# Designing a minibinder for a DUF1273 family protein

Target, a DUF1273 family protein from a Clostridia bacterium: MIVTFCGHRNFVRTSELEEKLDRILLKLIKEHNVTFYLGGYGDFDMYVLEYLKNLKEKLKFVTAFITPYITESYQKNRLEEITGDYDLIIYPPIEKAPLKFAIAYRNKWMIEESDIVIAYVKHSGGGAAKSLKHAVRRNKQIYNLALDKIEL

Starting binder: MSEEERVLREFLEKYGDILSPEQRDSIREIYEVARKRGLSAESFRRILEVIARIVRSKNGKATFLVAR

Computed backbone of the complex, before any changes:
Amino acid sequence: MIVTFCGHRNFVRTSELEEKLDRILLKLIKEHNVTFYLGGYGDFDMYVLEYLKNLKEKLKFVTAFITPYITESYQKNRLEEITGDYDLIIYPPIEKAPLKFAIAYRNKWMIEESDIVIAYVKHSGGGAAKSLKHAVRRNKQIYNLALDKIEL
Amino acid sequence: MSEEERVLREFLEKYGDILSPEQRDSIREIYEVARKRGLSAESFRRILEVIARIVRSKNGKATFLVAR
């Protein structure tokens, strides 16, 4: 089972959000062999990574960083910085896309490959909202942590 | 042979025909890092299962990098 995260760059960590995330993730990990896909930028992605690293002490799952770039400079300056944080780094088949669209194509690939999307989206603007819209269009199972109600 | 080496051998036997040479090299490198870190054979198998899912898909041309 593949689970992808997408969320606003800026978010406020609350006990309510942590409780929602905990319920969803523990259920999924208990019921499946889960792999988490992370895009690696912004406060939501950093929070999720920290949360998953703590869970790895007791629970078994795979974490993968989905990189938009694999140039030598990017590998030395970004990927080496984060290599200890993930089990696997994946570069999707997006090398033909113009470089300025690499992040958008990476995000699309993450949604396309996933079974479940866990979102933190409060407003309609920005890249996370576009990713959520794509997930809806692709009929993915979605949990939006920014909503008052999470139905399992 | 170690359990991790058996897991690698079985994976390459099963999926070798659909892996690119570059993907095979990456998978061997992932194996070597897993050994250095003392990952269990189960943890290593779970990583390989992710790779298998991707290479069996219509988008199977992804590049895999190891966390060093």

All structures and effects on binding described here are computed predictions, not measurements.

## Arg37→Tyr and Leu65→Tyr

What do tyrosines in the binder's helix 2 and strand do? Predicted binding is weaker, so the starting design stays. The binder adopts a different pose, and position 37 loses its faint contact with target Thr83, Gly84 and Tyr86. Tyr65 keeps leucine's backbone hydrogen bond to target Ile89 and adds one to Tyr91, but packs against Leu88 instead of Ile89.

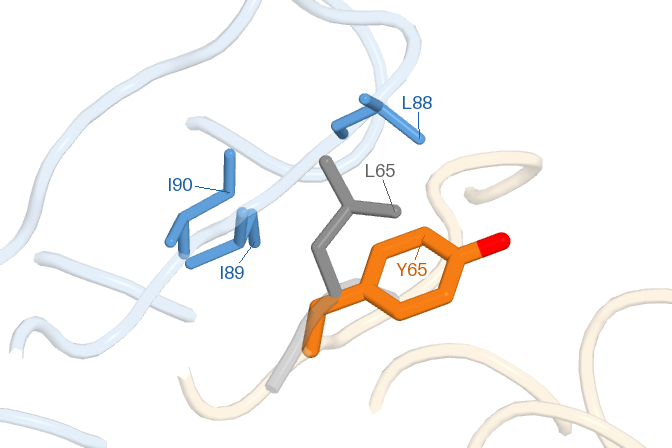
Leu65→Tyr, with the old binder overlaid on the new pose, the old side chain gray, the new one orange, and target Leu88, Ile89 and Ile90 blue. The close-ups each come from a single predicted structure, whose polar contacts are dashed; the text goes by what most predictions agree on, which may be fewer bonds.

## Arg46→Leu and Val50→Ala

Do smaller side chains in helix 3 matter? Predicted affinity is about the same, and the pair is dropped. Leu46 replaces arginine's hydrogen bond to target Asn33 with packing against Asn33 and Lys60. Ala50 keeps target Thr35 but loses Val62 and Leu88. A new hydrogen bond from binder Ser43 to target Lys60 may compensate.

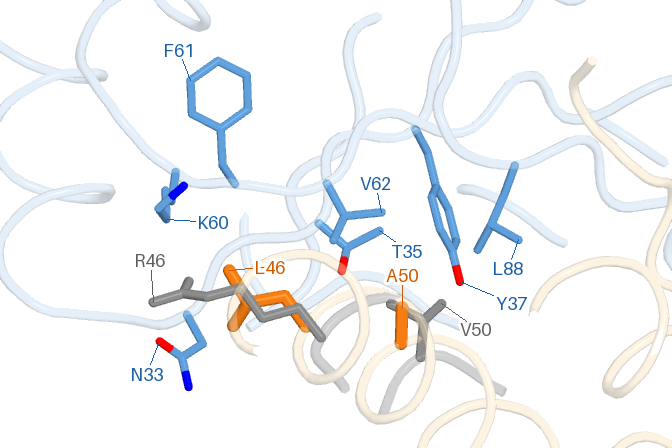
Arg46→Leu and Val50→Ala with target Asn33, Thr35, Lys60, Val62 and Leu88.

## Arg46→Trp and Ser57→Ala

How does tryptophan in helix 3 fare alongside a loop alanine? This variant is a far poorer predicted binder and is discarded. Trp46 trades the hydrogen bond to target Asn33 for packing against Asn33, Lys60, Phe61 and Val62, while Ala57 only grazes target Glu113. The pose shifts, perhaps to fit the large ring, pulling binder Ile47 off target Asp87 and binder Val50 off target Val62 and Leu88.

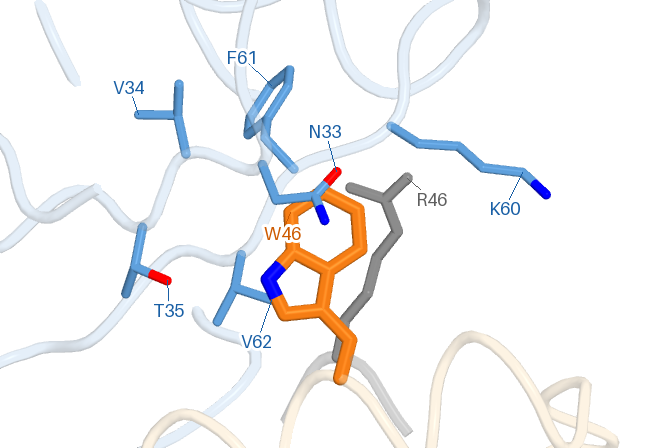
Arg46→Trp beside target Asn33, Lys60, Phe61 and Val62.

## Arg53→Trp and Leu65→Tyr

What if helix 3 and the strand each gain an aromatic residue? Predicted affinity is much lower, so neither is kept. Arg53 packs against target Ile2, hydrogen-bonds to the Glu113 backbone and forms a salt bridge with Asp115. Uncharged Trp53 loses all of this, lying against target Glu80 in a different pose. Tyr65 bonds to the backbone of target Ile89 and Tyr91. Both Tyr65 variants change pose, so tryptophan may not be solely responsible.

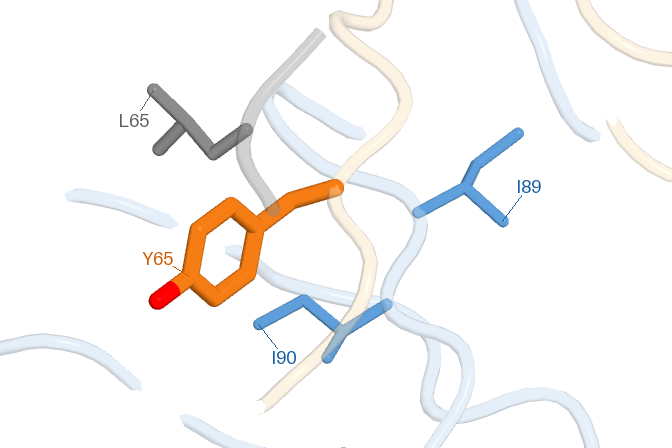
Leu65→Tyr near target Ile89 and Ile90, with the old binder overlaid on the new pose.

## Arg37→Lys and Ser43→Glu

What follows from lysine in helix 2 and glutamate in helix 3? The pair is predicted to improve binding, giving the best design so far. Lys37 retains only a light touch on target Tyr86. Glu43 brushes target Lys60, where serine has no stable contact, and their opposite charges may help. Binder Ala67 also gains packing against target Asp87 and Leu88.

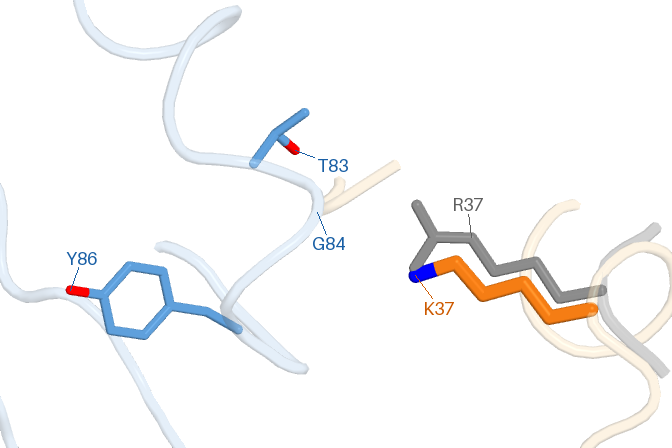
Arg37→Lys with target Thr83, Gly84 and Tyr86.

## Leu65→Phe and Arg68→Met

Does a more hydrophobic C-terminal end make a difference? Predicted binding hardly changes, and the variant is set aside. Phe65 preserves leucine's contacts with target Ile89 and also reaches Ile70 and Gln75. Met68 moves its backbone hydrogen bond from target Thr83 to Tyr86 and rests against Asp87, which binder Ala67 leaves for neighboring target residues. The added contacts bring no clear benefit.

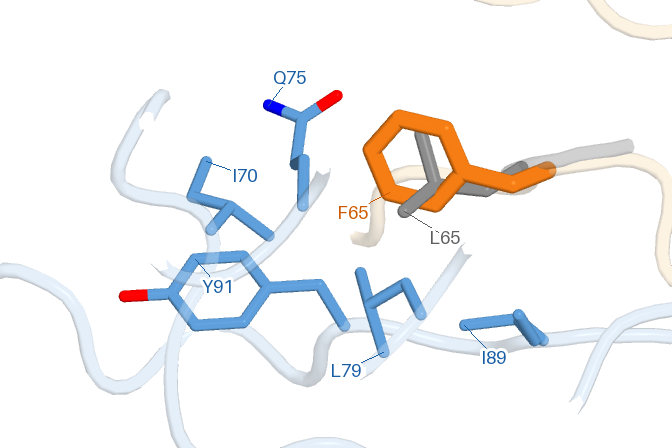
Leu65→Phe among target Ile70, Gln75 and Ile89.

## Ile47→Val and Leu65→Phe

And if that phenylalanine accompanies a shorter side chain in helix 3? Predicted binding is much weaker, and the pair is rejected. Ile47 packs against target Val62, Asp87 and Leu88, whereas Val47 reaches only Leu88. Since Phe65 makes the same contacts as in the previous variant, lost packing at position 47 is the likelier cause.

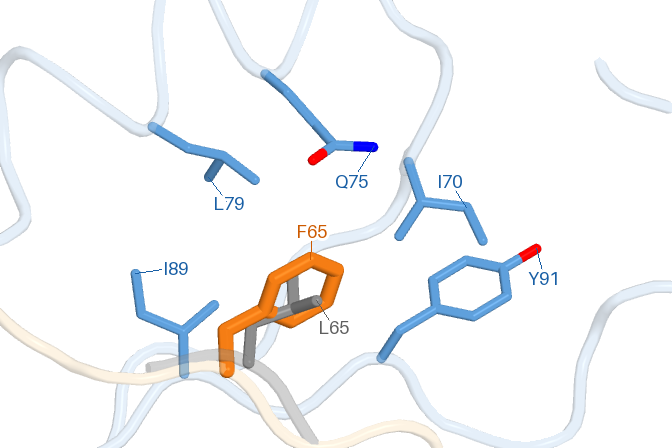
Leu65→Phe with target Ile70, Gln75, Leu79, Ile89 and Tyr91.

## Glu43→Asp and Thr63→Trp

What about a shorter acid in helix 3 and tryptophan in the strand? They are predicted to impair binding severely and are dropped. Asp43 turns a glancing contact with target Lys60 into a salt bridge. Trp63 keeps threonine's packing and backbone bond with target Tyr91 and adds Ile70. Binder Arg46 loses a hydrogen bond to the target Lys60 backbone, but the contacts do not readily explain so large a decline.

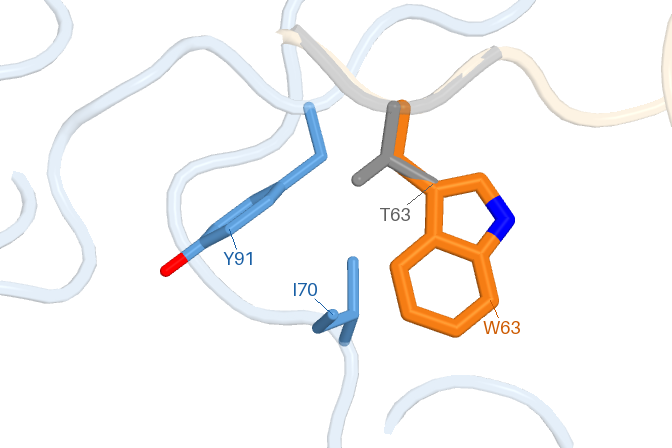
Thr63→Trp beside target Ile70 and Tyr91.

## Ile30→Lys and Phe64→Gly

How does the binder respond to lysine in helix 2 and glycine in the strand? Predicted affinity is far lower, and the variant, which cannot be placed reliably on the target, is discarded. Ile30 lies lightly against target Leu88, and Phe64 packs against target Ile90. Glycine removes that ring and may loosen the strand, while lysine may bring charge into nonpolar surroundings.

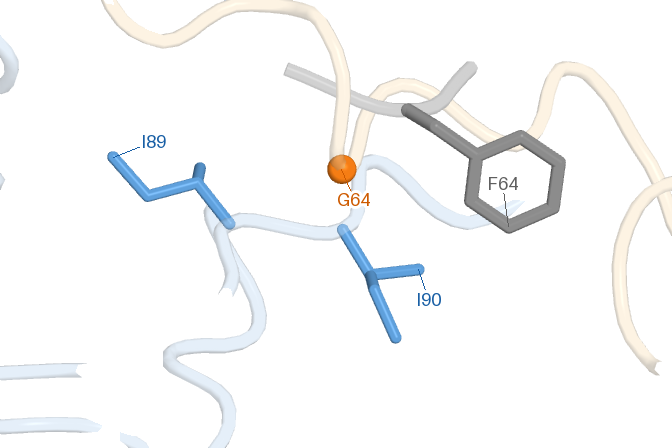
Phe64→Gly with target Ile89 and Ile90.

## Asn59→Lys and Val66→Glu

Do charges in the loops flanking the strand change anything? Predicted binding stays level, so they are not adopted. Lys59 exchanges packing against target Pro93 for a salt bridge with Glu113. Glu66 loses valine's backbone hydrogen bond to target Thr83 and merely skims Ile89. The gains and losses may cancel.

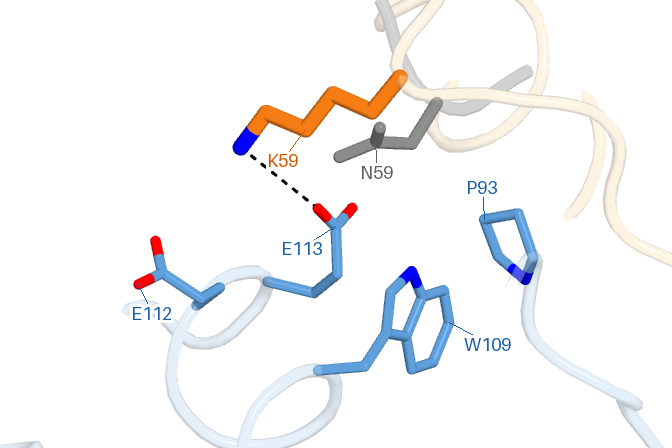
Asn59→Lys near target Pro93, Trp109, Glu112 and Glu113.

## Val50→Ala and Val66→Pro

What happens with alanine in helix 3 and proline just after the strand? Predicted affinity is higher, and this becomes the best design so far. Ala50 again contacts only target Thr35, and Pro66 gives up the backbone bond to target Thr83. Binder Glu49 gains a hydrogen bond to target Asn33, and binder Ile54 trades target Ile90 for Glu113, among other rearrangements. Proline may stiffen the loop while alanine lets the helix resettle, but neither is tested alone.

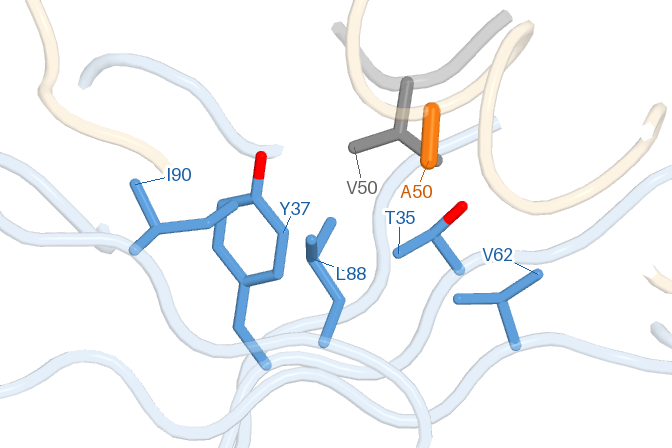
Val50→Ala with target Thr35, Val62 and Leu88.

## Arg46→Leu and Lys61→Asn

How does leucine at 46 fare with a loop asparagine? The variant is a comparable predicted binder and is not retained. Leu46 loses the hydrogen bond to target Asn33 but packs against it and Lys60, which may suffice. Asn61 sits more firmly against target Pro93 than lysine does.

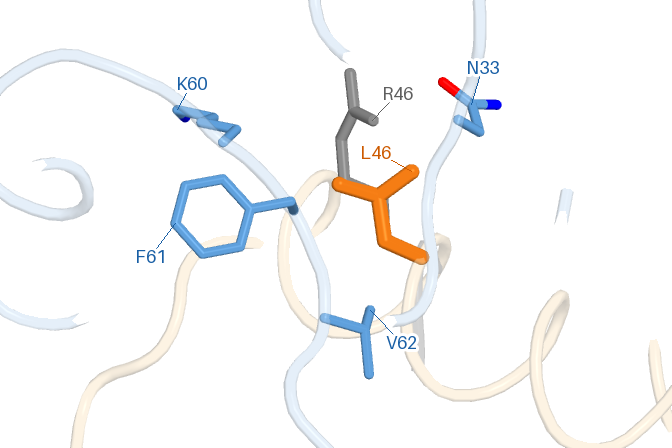
Arg46→Leu beside target Asn33 and Lys60.

## Arg24→Lys and Val55→Ala

What do conservative substitutions in helices 2 and 3 contribute? Predicted affinity is essentially unchanged, and neither is carried forward. Neither position has a stable target contact before or after, which probably explains the result.

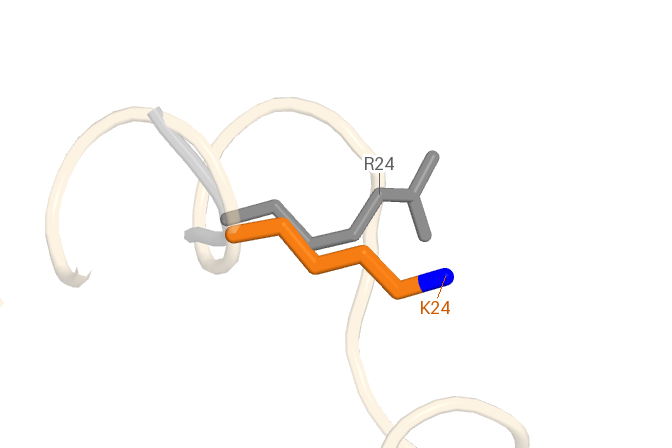
Arg24→Lys, with no target residue close enough to draw.

## Ile51→Met and Ala67→Ile

What comes of methionine in helix 3 and isoleucine in the tail? Together they are predicted to diminish binding and are left behind. Met51 packs against target Leu88, as isoleucine does. Ile67 keeps target Thr83 but loses alanine's contacts with Asp87 and Leu88, suggesting limited room. The hydrogen bond from binder Glu49 to target Asn33 also disappears.

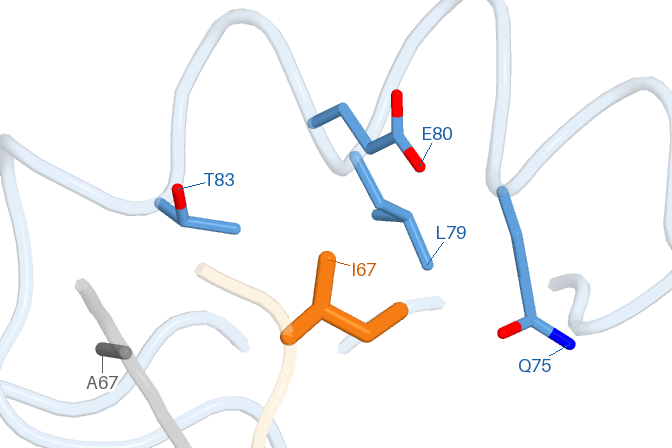
Ala67→Ile near target Leu79, Glu80 and Thr83, with the old binder overlaid on the new pose.

## Ile54→Thr and Lys61→Arg

Does a hydroxyl in helix 3, paired with a loop arginine, alter things? Predicted binding is similar, so the best design so far stands. Thr54 keeps target Trp109 and loses Glu113, but a new hydrogen bond to target Tyr37 may make up for that. Arg61, like lysine, only brushes target Pro93.

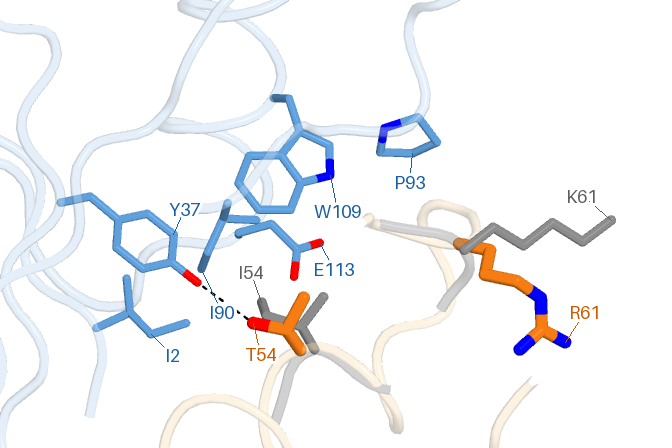
Ile54→Thr and Lys61→Arg with target Tyr37, Pro93, Trp109 and Glu113.

## Glu49→Leu and Ile51→Met

What if helix 3 takes both leucine and methionine? The result is a much poorer predicted binder, with no dependable pose, and it is rejected. Leucine's side chain cannot reproduce the Glu49 hydrogen bond to target Asn33. Replacing Ile51, which rests on target Leu88, may also contribute, since both Met51 variants lose ground.

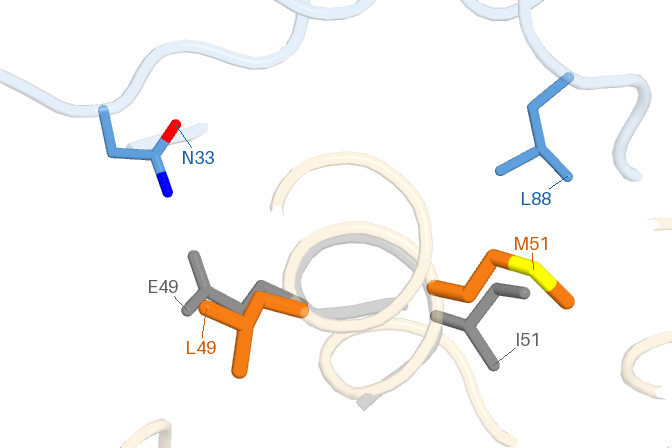
Glu49→Leu and Ile51→Met near target Asn33 and Leu88, with the variant overlaid on the earlier pose.

## Ile54→Val and Ala67→Lys

How do valine in helix 3 and lysine in the tail fare? Predicted binding is far weaker, and both are dropped. The pose shifts, taking position 54 from target Trp109 and Glu113 to Ile70 and Tyr91. Lys67, like Ile67, keeps only target Thr83, again suggesting that a small residue fits better.

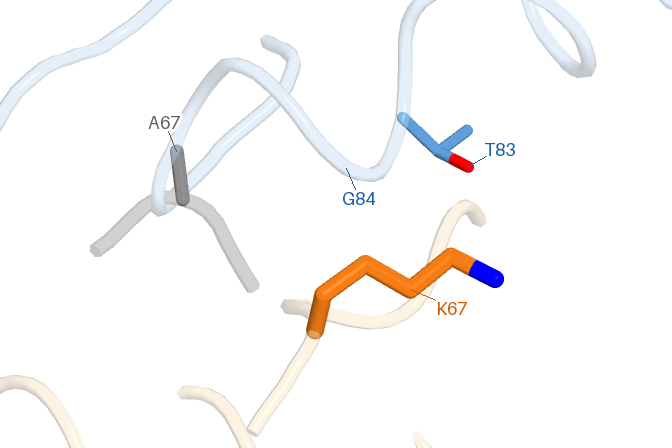
Ala67→Lys near target Thr83 and Gly84, with the old binder overlaid on the new pose.

## What this target wants from a binder

The best design overall carries Arg37→Lys, Ser43→Glu, Val50→Ala and Val66→Pro. It is a better predicted binder than the starting design, with a confidently modelled interface.

Final sequence: MSEEERVLREFLEKYGDILSPEQRDSIREIYEVARKKGLSAEEFRRILEAIARIVRSKNGKATFLPAR

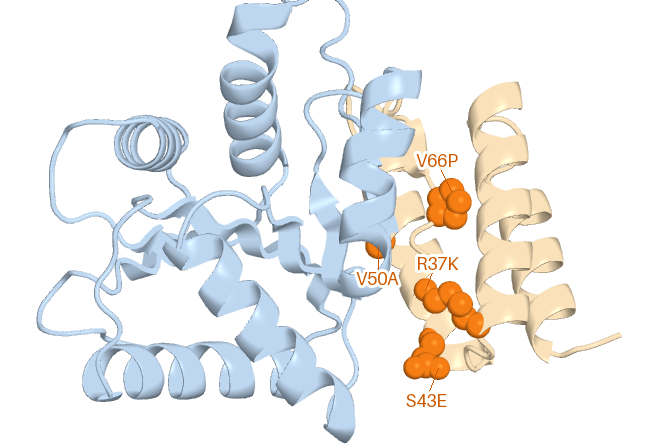
The final complex, with the target pale blue, the binder pale orange and the substituted side chains as orange spheres.

The predictions favor an interface carried by helix 3 and the strand. The helix offers polar partners: Glu43 forms a salt bridge with target Lys60 in the final model, Arg46 and Glu49 hydrogen-bond to target Asn33, and Arg53 pairs with target Asp115. Isoleucines at 47, 51 and 54 pack against target Asp87, Leu88 and Trp109, respectively. Alanine suffices at 50, and Leu46 and Thr54 appear tolerated.

In the strand, Thr63 and Leu65 form backbone hydrogen bonds with target Tyr91 and Ile89, while hydrophobic Phe64 covers target Ile90. Proline at 66 and a small residue at 67 suit the following loop.

Because the substitutions come in pairs, individual effects remain inferences. With that caution, the predictions favor avoiding tryptophan at binder positions 46, 53 and 63, valine at 47 and 54, leucine at 49, methionine at 51, lysine at 30, glycine at 64, tyrosine at 65 and bulk at 67.